# Designing a minibinder around a proline on a DUF4398 protein

A proline sits within a helix of this target, flanked by an arginine and a methionine, its ring offering a small nonpolar surface among charged neighbors. The target is a DUF4398 domain-containing protein from a Planctomycetota bacterium, and the binder was a helical miniprotein of 90 residues. All structures and effects on binding were computed, not measured.

Target sequence: MRLGLYVTVMVWLGTAITVGCGGGERRSRSKSSRWKRLQREAQEYCKKGDRSLRTALRLKEERGQTAADPYFRDAREYFQRALGIYEELNRRFPGKFRPMIKEIQDRLYTITKESGFSG

Starting binder: MLEEDIERLFELLRRGASREEVIREFIRIFRRYFPRGDEDEADELWDRLSDYYMREGYPPPFDSGVSMYEISELYEEAAERVRRERRRRR

Predicted starting complex, target first:
């Protein structure tokens, strides 16, 4: 369990190398690369979700609900994809992705409140 | 104390401090509390930031500036700068 955790932290520091705790180092390094890609993918979905949500909120204010709703829909989809990835990462690294999961859930709640879709 | 410095960091974030201001604050915290700047110390700082966020409910208005995924990017940049500085001292 802890070996997977150290691998994730090493990625966060920008240091490429796994700090595996002895035995199992080869497996840790292999899985480190996969989890780094998942993390970057989730970050990109969050960035896209934030852009779409920002656009939706601006258009709702400037042009009304009908203009905004396609962007609310896009934002929801992006955040749902990011959430799925962070939930998978959090199953492998319990506790390390709690802030991202909570933040995405708050974003999805905002979309439900502000969009024309029934929540 | 470290907790107080973390509170100041999140206040900077709420006020919309620039990316560079946040990076400088992370570097100051690394220098004060984590003198080696190794992976274990950085992991500890991230755990403390995460616990603060979860405990205090850091729910900035969506458009107030910085999200946790962006905070992680700034944290990584600060850690890399501290590592580079320490390598140059050799």
């Amino acid at each position: 369990m802890r070996l997977g955790l150290y691998v994730t932290v090493m990625v966060w520091l920008g240091t490429a190398i796994t700090v595996g705790c002895g035995g199992g180092e080869r497996r840790s390094r292999s899985k480190s690369s996969r989890w780094k890609r998942l993390q970057r993918e989730a970050q990109e979905y969050c960035k896209k979700g934030d852009r779409s949500l920002r656009t939706a909120l601006r258009l709702k204010e400037e042009r009304g609900q009908t203009a905004a709703d396609p962007y609310f829909r896009d934002a929801r989809e992006y955040f749902q994809r990011a959430l799925g990835i962070y939930e998978e990462l959090n199953r492998r690294f319990p506790g390390k992705f709690r802030p991202m999961i909570k933040e995405i859930q708050d974003r999805l709640y905002t979309i439900t409140k502000e969009s024309g879709f029934s929540g | 104390m470290l907790e107080e410095d973390i509170e100041r960091l999140f206040e900077l974030l709420r006020r919309g401090a620039s990316r560079e201001e946040v990076i400088r604050e992370f570097i100051r915290i690394f220098r004060r509390y984590f003198p080696r700047g190794d992976e274990d110390e950085a992991d500890e700082l991230w755990d403390r930031l995460s616990d603060y966020y979860m405990r205090e409910g850091y729910p900035p208005p969506f458009d107030s500036g910085v999200s946790m995924y962006e905070i992680s990017e700034l944290y990584e940049e600060a850690a890399e700068r501290v590592r580079r500085e320490r390598r140059r001292r050799r």

In the starting model, the binder's helix 3 lay against the target's Lys96, Arg98, Pro99 and Met100. A loop placed the binder's Phe62 near the target's Leu53 and Leu57, and helix 4 reached the target's Cys46, Lys47, Asp50 and Glu103. Every mutant was made from the running best, initially the starting design, and compared with it. Substituted residues always belong to the binder.

## Helix 3, the loop and the start of helix 4

The first mutant combined glutamate in place of Asp51, aspartate in place of Ser67 and histidine in place of Tyr75, and its predicted strength of binding shrank sharply. No reliable pose emerged. Of the original residues, only Ser67 had reached the target, grazing its Asp50, Glu103 and Arg107. A new carboxylate beside two acids may have been repelled, but the three substitutions were not tested separately.

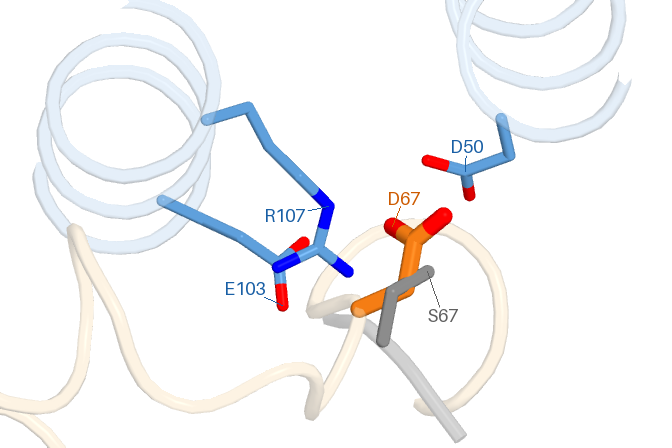
Aspartate in place of Ser67, laid onto the earlier pose, with the old side chain gray, the new one orange and the target's Asp50, Glu103 and Arg107 blue. Throughout, dashed lines are the polar contacts of just the one model drawn; the text goes by what most predictions agree on, which may be fewer bonds.

Incorporating tyrosine in place of Asp43 was not predicted to alter affinity appreciably. The aspartate had only brushed the target's Lys96, whereas the ring rested on the target's Leu5 and Val9 in a shifted pose. Other contacts disappeared, including the salt bridge from the binder's Asp47 to the target's Lys96, so gains and losses may have canceled. The starting design was kept.

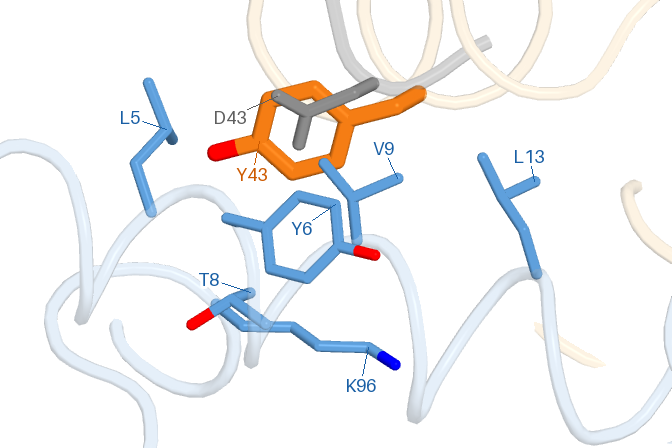
Tyrosine in place of Asp43, with target residues including Leu5, Val9 and Lys96.

Given methionine in place of Asp51, phenylalanine in place of Tyr53 and tryptophan in place of Phe62, the model expected essentially unaltered binding. The binder moved, and the ring at position 53 traded the target's Pro99 for its Glu103. Tryptophan kept the target's Leu53 and Leu57 but lost the Asp50, Arg54 and Arg107 that Phe62 had also touched. Position 51 stayed out of contact, and the bridge to the target's Lys96 broke. None of these substitutions was retained.

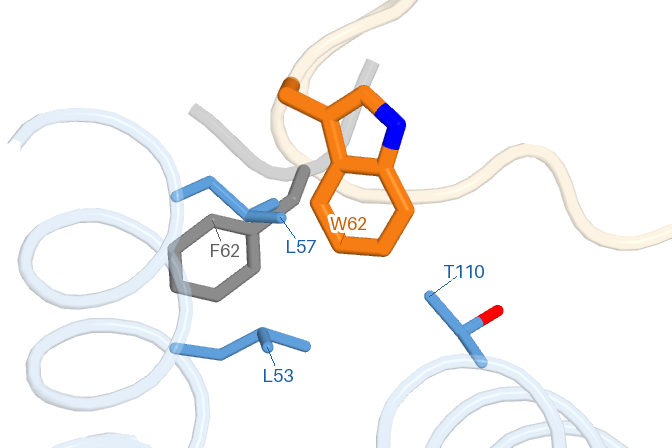
Tryptophan in place of Phe62, with the old binder laid onto the new pose and the target's Leu53, Leu57 and Thr110.

With leucine in place of Met68, predicted binding dropped, and the binder could not be placed with confidence. The methionine had lain across the target's Pro99, Met100 and Glu103, with a backbone hydrogen bond to that glutamate. Leucine is also hydrophobic, but shorter and branched, so it probably could not follow the same surface.

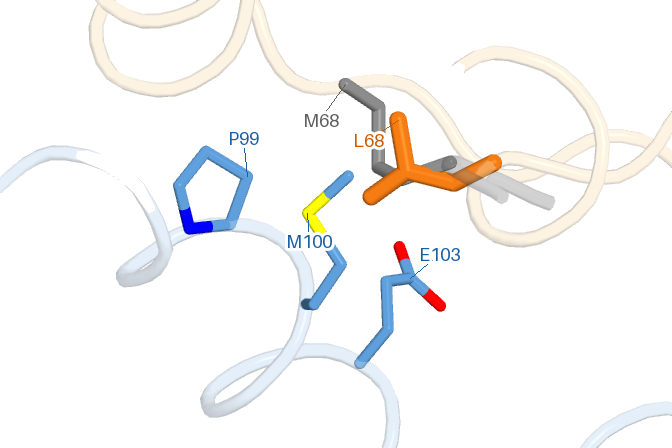
Leucine in place of Met68, with the target's Pro99, Met100 and Glu103.

For the mutant with lysine in place of Tyr53, the computed strength of binding fell, and the pose became uncertain. The tyrosine had rested on the target's Pro99. Aromatic faces stack well on proline rings, and a flexible, charged chain was likely a poor replacement.

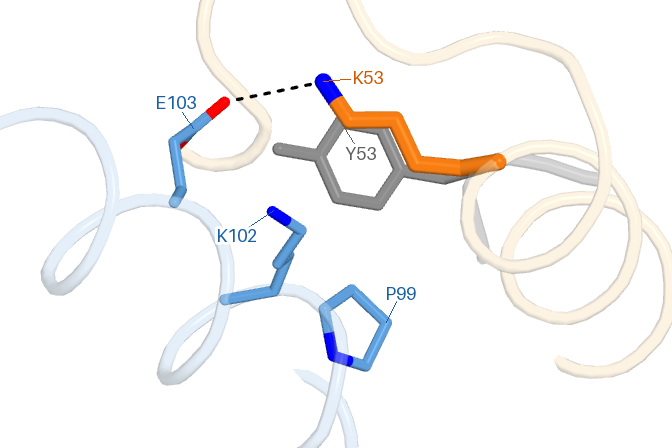
Lysine in place of Tyr53, with the target's Pro99, Lys102 and Glu103.

Incorporating glutamate in place of Asp38 together with asparagine in place of Tyr53 was predicted to reduce affinity greatly. Again no dependable pose was found. Asp38 had made no lasting contact, while asparagine removed the ring from the target's Pro99. The paired substitutions left the cause open, but the result fitted a preference for an aromatic residue at position 53, where phenylalanine had been tolerated.

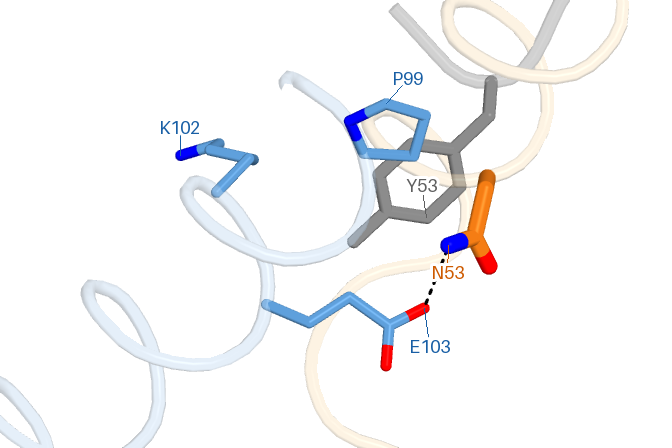
Asparagine in place of Tyr53, with the target's Pro99, Lys102 and Glu103.

Given glutamate in place of Phe62, the model expected binding to remain about the same. The pose shifted, and the glutamate held none of the ring's contacts with the target's Asp50, Leu53, Arg54, Leu57 and Arg107. The contacts did not explain this tolerance, which warned that a well-packed residue need not be essential. The starting design remained the running best.

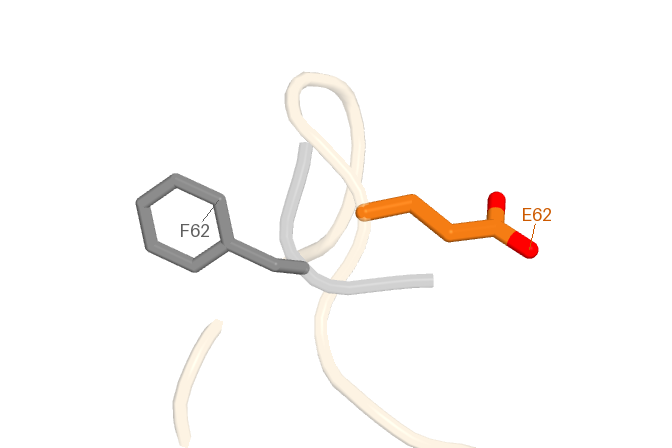
Glutamate in place of Phe62, with the old binder laid onto the new pose and no target residue near enough to draw.

## Helix 4 and its neighbors on helix 3

With tryptophan in place of Tyr69, predicted binding rose. The tyrosine had touched the target's Cys46 and Lys47 and hydrogen-bonded to its Asp50. In a shifted pose, the indole kept the target's Cys46 and reached its Phe79, Met100, Glu103, Ile104 and Arg107. The larger ring apparently filled a partly hydrophobic pocket well enough to outweigh the lost hydrogen bond. The binder's Tyr53 also gained contact with the target's Glu103, although its Met54 slipped off the target's Pro99. This mutant became the running best.

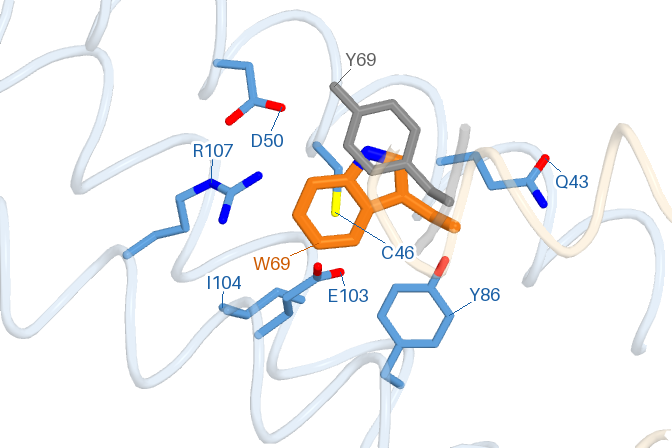
Tryptophan in place of Tyr69, with target residues including Cys46, Asp50, Glu103, Ile104 and Arg107.

For the mutant with leucine in place of Trp46 and lysine in place of Met54, the predicted strength of binding shrank steeply, leaving no credible pose. Trp46 had covered the target's Lys96 and Met100 and hydrogen-bonded to the backbone of that lysine, which a leucine side chain cannot do. Met54 had lain against the target's Arg98 and Lys102, where a lysine would meet like charges. Either substitution could have been responsible.

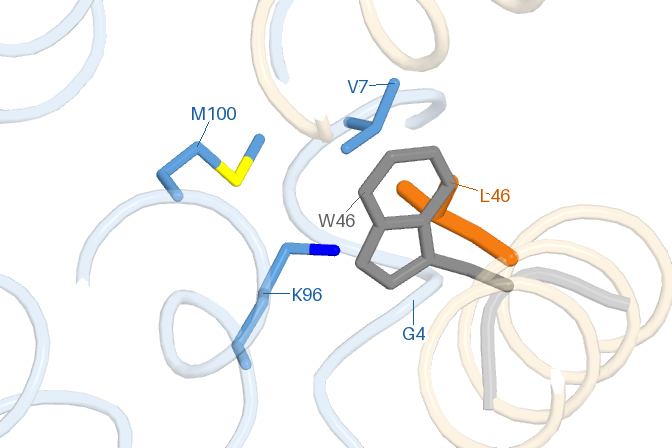
Leucine in place of Trp46, laid onto the earlier pose, with target residues including Lys96 and Met100.

Incorporating lysine in place of Glu73 was predicted to cut affinity severely. The glutamate had leaned on the target's Gln43 and formed a salt bridge with its Lys47, and the mutant had no well-defined pose. Reversing the charge presumably turned that attraction into repulsion.

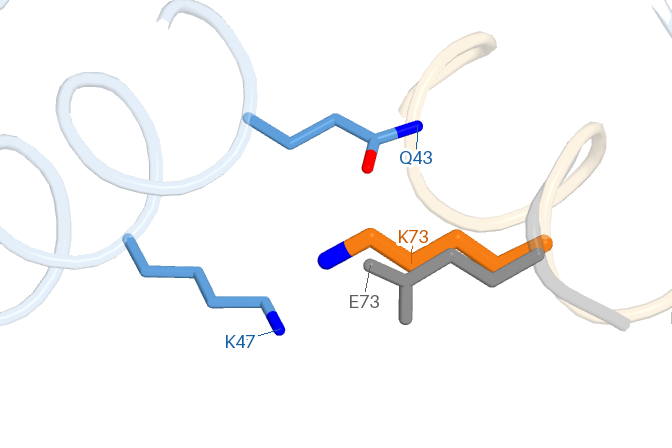
Lysine in place of Glu73, laid onto the earlier pose, with the target's Gln43 and Lys47.

Given tyrosine in place of Ser50, phenylalanine in place of Glu76 and valine in place of Arg83, the model expected greatly diminished binding. It could not settle on a pose. Ser50 had sat against the target's Pro99, Glu76 had just reached the target's Gln39, and Arg83 had no steady partner. Crowding of the proline by tyrosine was a plausible cause, though not an isolated one.

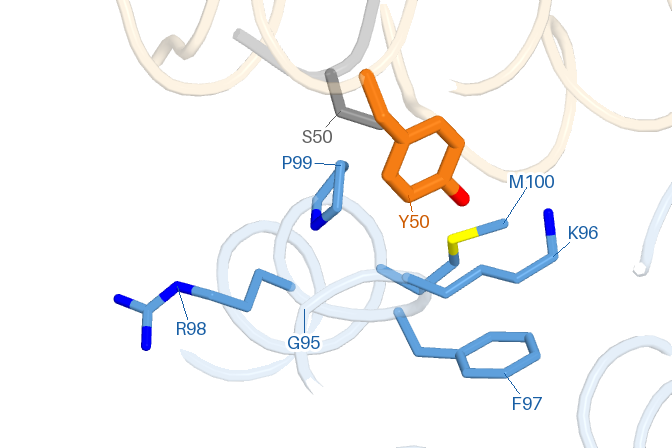
Tyrosine in place of Ser50, laid onto the earlier pose, with the target's stretch from Gly95 to Met100.

With leucine in place of Trp46 and alanine in place of Pro61, computed binding dropped steeply, and the placement was unreliable. Pro61 had made no steady contact, though it may have shaped the loop. Both mutants lacking Trp46 had now fared badly, which suggested, without proving, that its grip on the target's Lys96 and Met100 mattered.

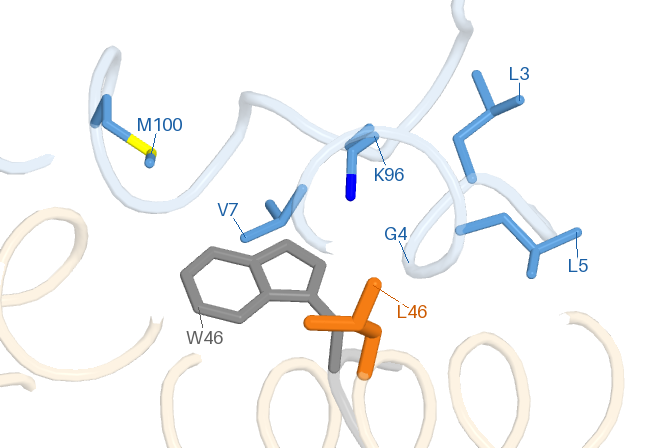
Leucine in place of Trp46, laid onto the earlier pose, with target residues including Val7, Lys96 and Met100.

For the mutant with leucine in place of Ile71 and glutamate in place of Arg81, the predicted strength of binding grew. Neither position held a steady target contact before or after, so direct contacts did not explain the gain. The pose shifted, perhaps through a change in the binder's own packing or charge. Both substitutions joined Trp69 in the running best.

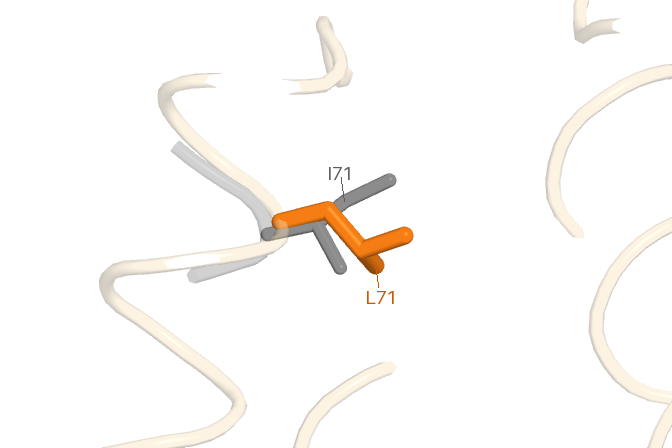
Leucine in place of Ile71, with no target residue close enough to appear.

## The stretch from helix 3 into the loop

Incorporating phenylalanine in place of Met54 was predicted to reduce affinity greatly. In the running best, the methionine touched the target's Arg98 and Pro99, whereas the ring met its Pro99 and Lys102 in a displaced pose. The binder lost the Trp46 hydrogen bond, the Tyr53 contact with the target's proline and a salt bridge from Asp51 to the target's Arg98. The rigid ring seemed to have unseated its neighbors.

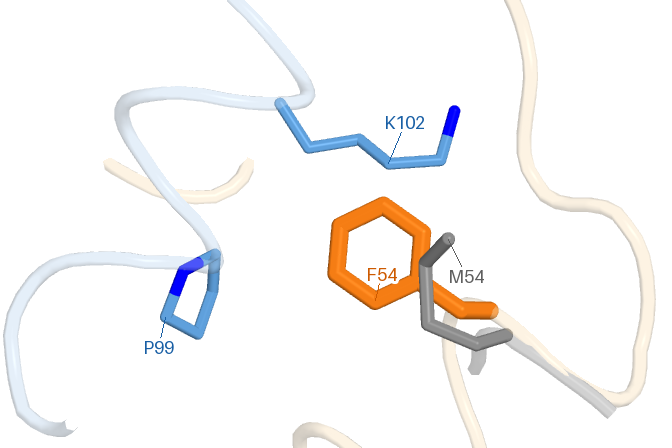
Phenylalanine in place of Met54, with the old binder laid onto the new pose and the target's Pro99 and Lys102.

Given glutamate in place of Met54, the model expected diminished binding. The glutamate formed a salt bridge with the target's Arg98 but gave up the target's Pro99, while the binder's Pro59 gained contact with the target's Glu103. An exposed ion pair competes with water, and this one may not have repaid the lost nonpolar packing.

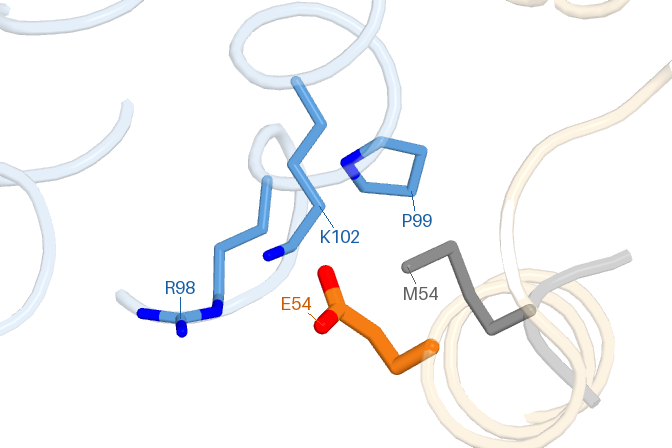
Glutamate in place of Met54, with the target's Arg98, Pro99 and Lys102.

With glutamate in place of Met54 and isoleucine in place of Phe62, predicted binding also fell below the running best. The glutamate again paired with the target's Arg98, and isoleucine kept the ring's partners except the target's Leu57. Elsewhere, the binder's Glu73 approached the like-charged Glu44 of the target, and its Glu76 lost a bridge to the target's Lys36. Since the glutamate alone had already scored poorly, the drop could not be pinned on isoleucine.

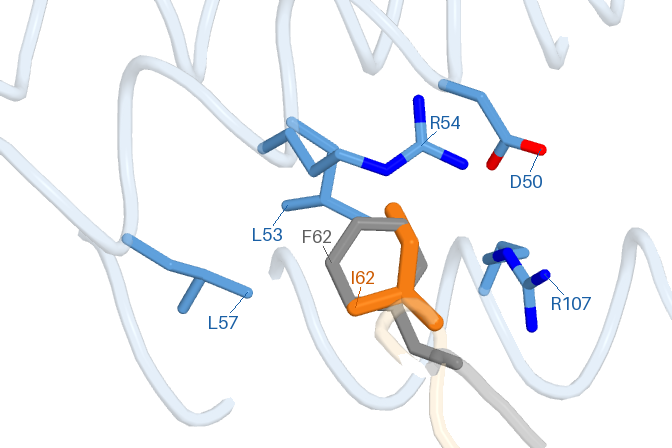
Isoleucine in place of Phe62, with the target's Asp50, Leu53, Arg54, Leu57 and Arg107.

For the mutant with valine in place of Ser50, glutamate in place of Met54 and alanine in place of Pro59, the modeled strength of binding grew. Valine sat on the target's Pro99 as serine had, and the glutamate bridged to the target's Arg98, which the binder's Asp51 released. Unlike the proline it replaced, alanine lightly touched the target's Lys102, Glu103 and Asp106. The binder's Asp47 and Asp63 gained salt bridges to the target's Lys96 and Arg54, respectively.

Because glutamate alone had been unfavorable, the gain seemed to depend on one or both of its companions. Valine may have restored nonpolar cover over the target's proline, or alanine may have let the loop settle. All three substitutions were carried forward.

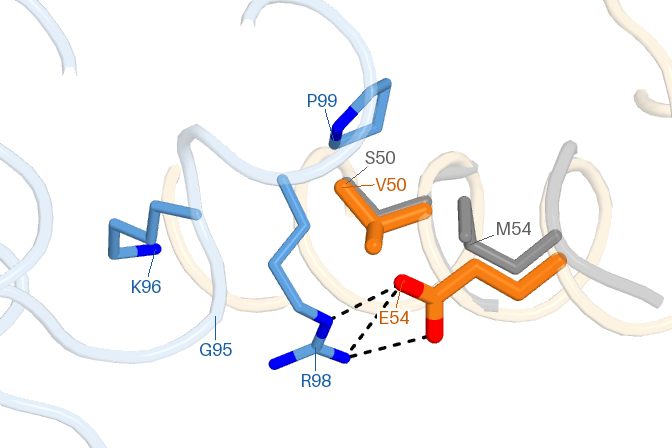
Valine in place of Ser50 and glutamate in place of Met54, with the old binder laid onto the new pose and the target's Gly95, Lys96, Arg98 and Pro99.

## Side chains on helices 1, 3 and 4

Incorporating tyrosine in place of both Glu44 and Glu73 was predicted to lower affinity sharply. Position 44 had no steady partner in either form. Tyr73 only skimmed the target's Gln43, and the salt bridge to the target's Lys47 was gone. Together with the earlier lysine mutant, this pointed to a need for an acid at position 73, although an effect of Tyr44 could not be excluded.

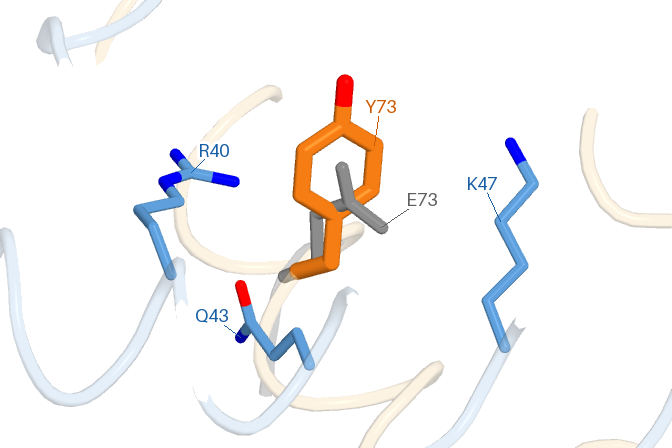
Tyrosine in place of Glu73, with the target's Arg40, Gln43 and Lys47.

Given arginine in place of Leu13, the model expected improved binding. The leucine, on helix 1, had made no steady contact with the target, whereas the long arginine side chain formed a salt bridge with the target's Glu103. It probably helped by adding a charge pair with no existing target contact to sacrifice. This mutant became the running best.

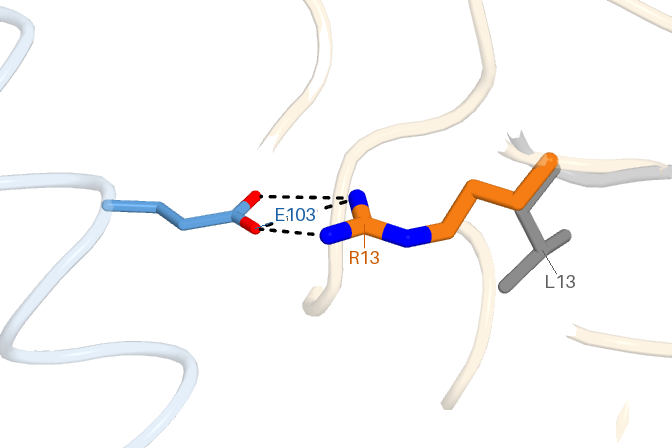
Arginine in place of Leu13, with the old binder laid onto the new pose and the target's Glu103.

## The interface as a whole

The Arg13 mutant was the best design overall, and it also carried Val50, Glu54, Ala59, Trp69, Leu71 and Glu81. Its interface was modeled with confidence, and its predicted binding was far better than that of the starting design.

Final binder: MLEEDIERLFELRRRGASREEVIREFIRIFRRYFPRGDEDEADELWDRLVDYYEREGYAPPFDSGVSMWELSELYEEAAEEVRRERRRRR

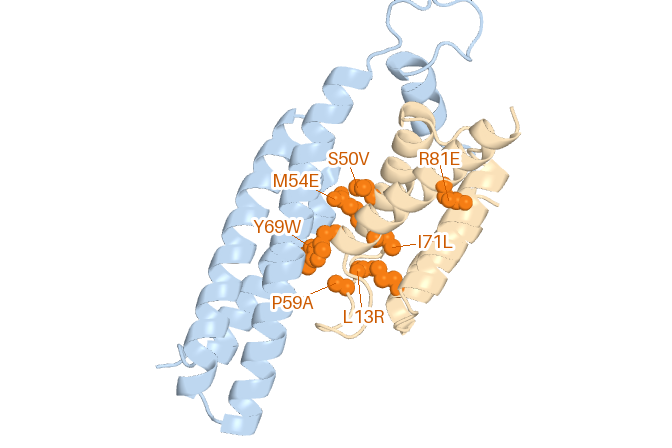
The whole final complex, with the target pale blue, the binder pale orange and the side chains that differ from the start as orange spheres.

The predictions favored close nonpolar cover of the target's Pro99 and Met100. On the binder, that meant methionine at 68, an aromatic ring at 53, a small residue such as valine at 50 and probably tryptophan at 46. They also favored tryptophan at 69, in the pocket lined by the target's Cys46, Phe79 and Ile104. Position 62 tolerated quite different side chains despite its broad contact.

Around this core, the models preferred complementary charges, with the clearest support for an acid at binder position 73 facing the target's Lys47 and arginine at 13 facing its Glu103. The binder's Asp47, Glu54 and Asp63 paired with the target's Lys96, Arg98 and Arg54, although Glu54 was favored only alongside Val50 and Ala59. The predictions argued against leucine at 68, lysine at 53 or 73, phenylalanine at 54 and, less certainly, a bulky ring at 50, and against trading packing on the target's proline for a salt bridge alone.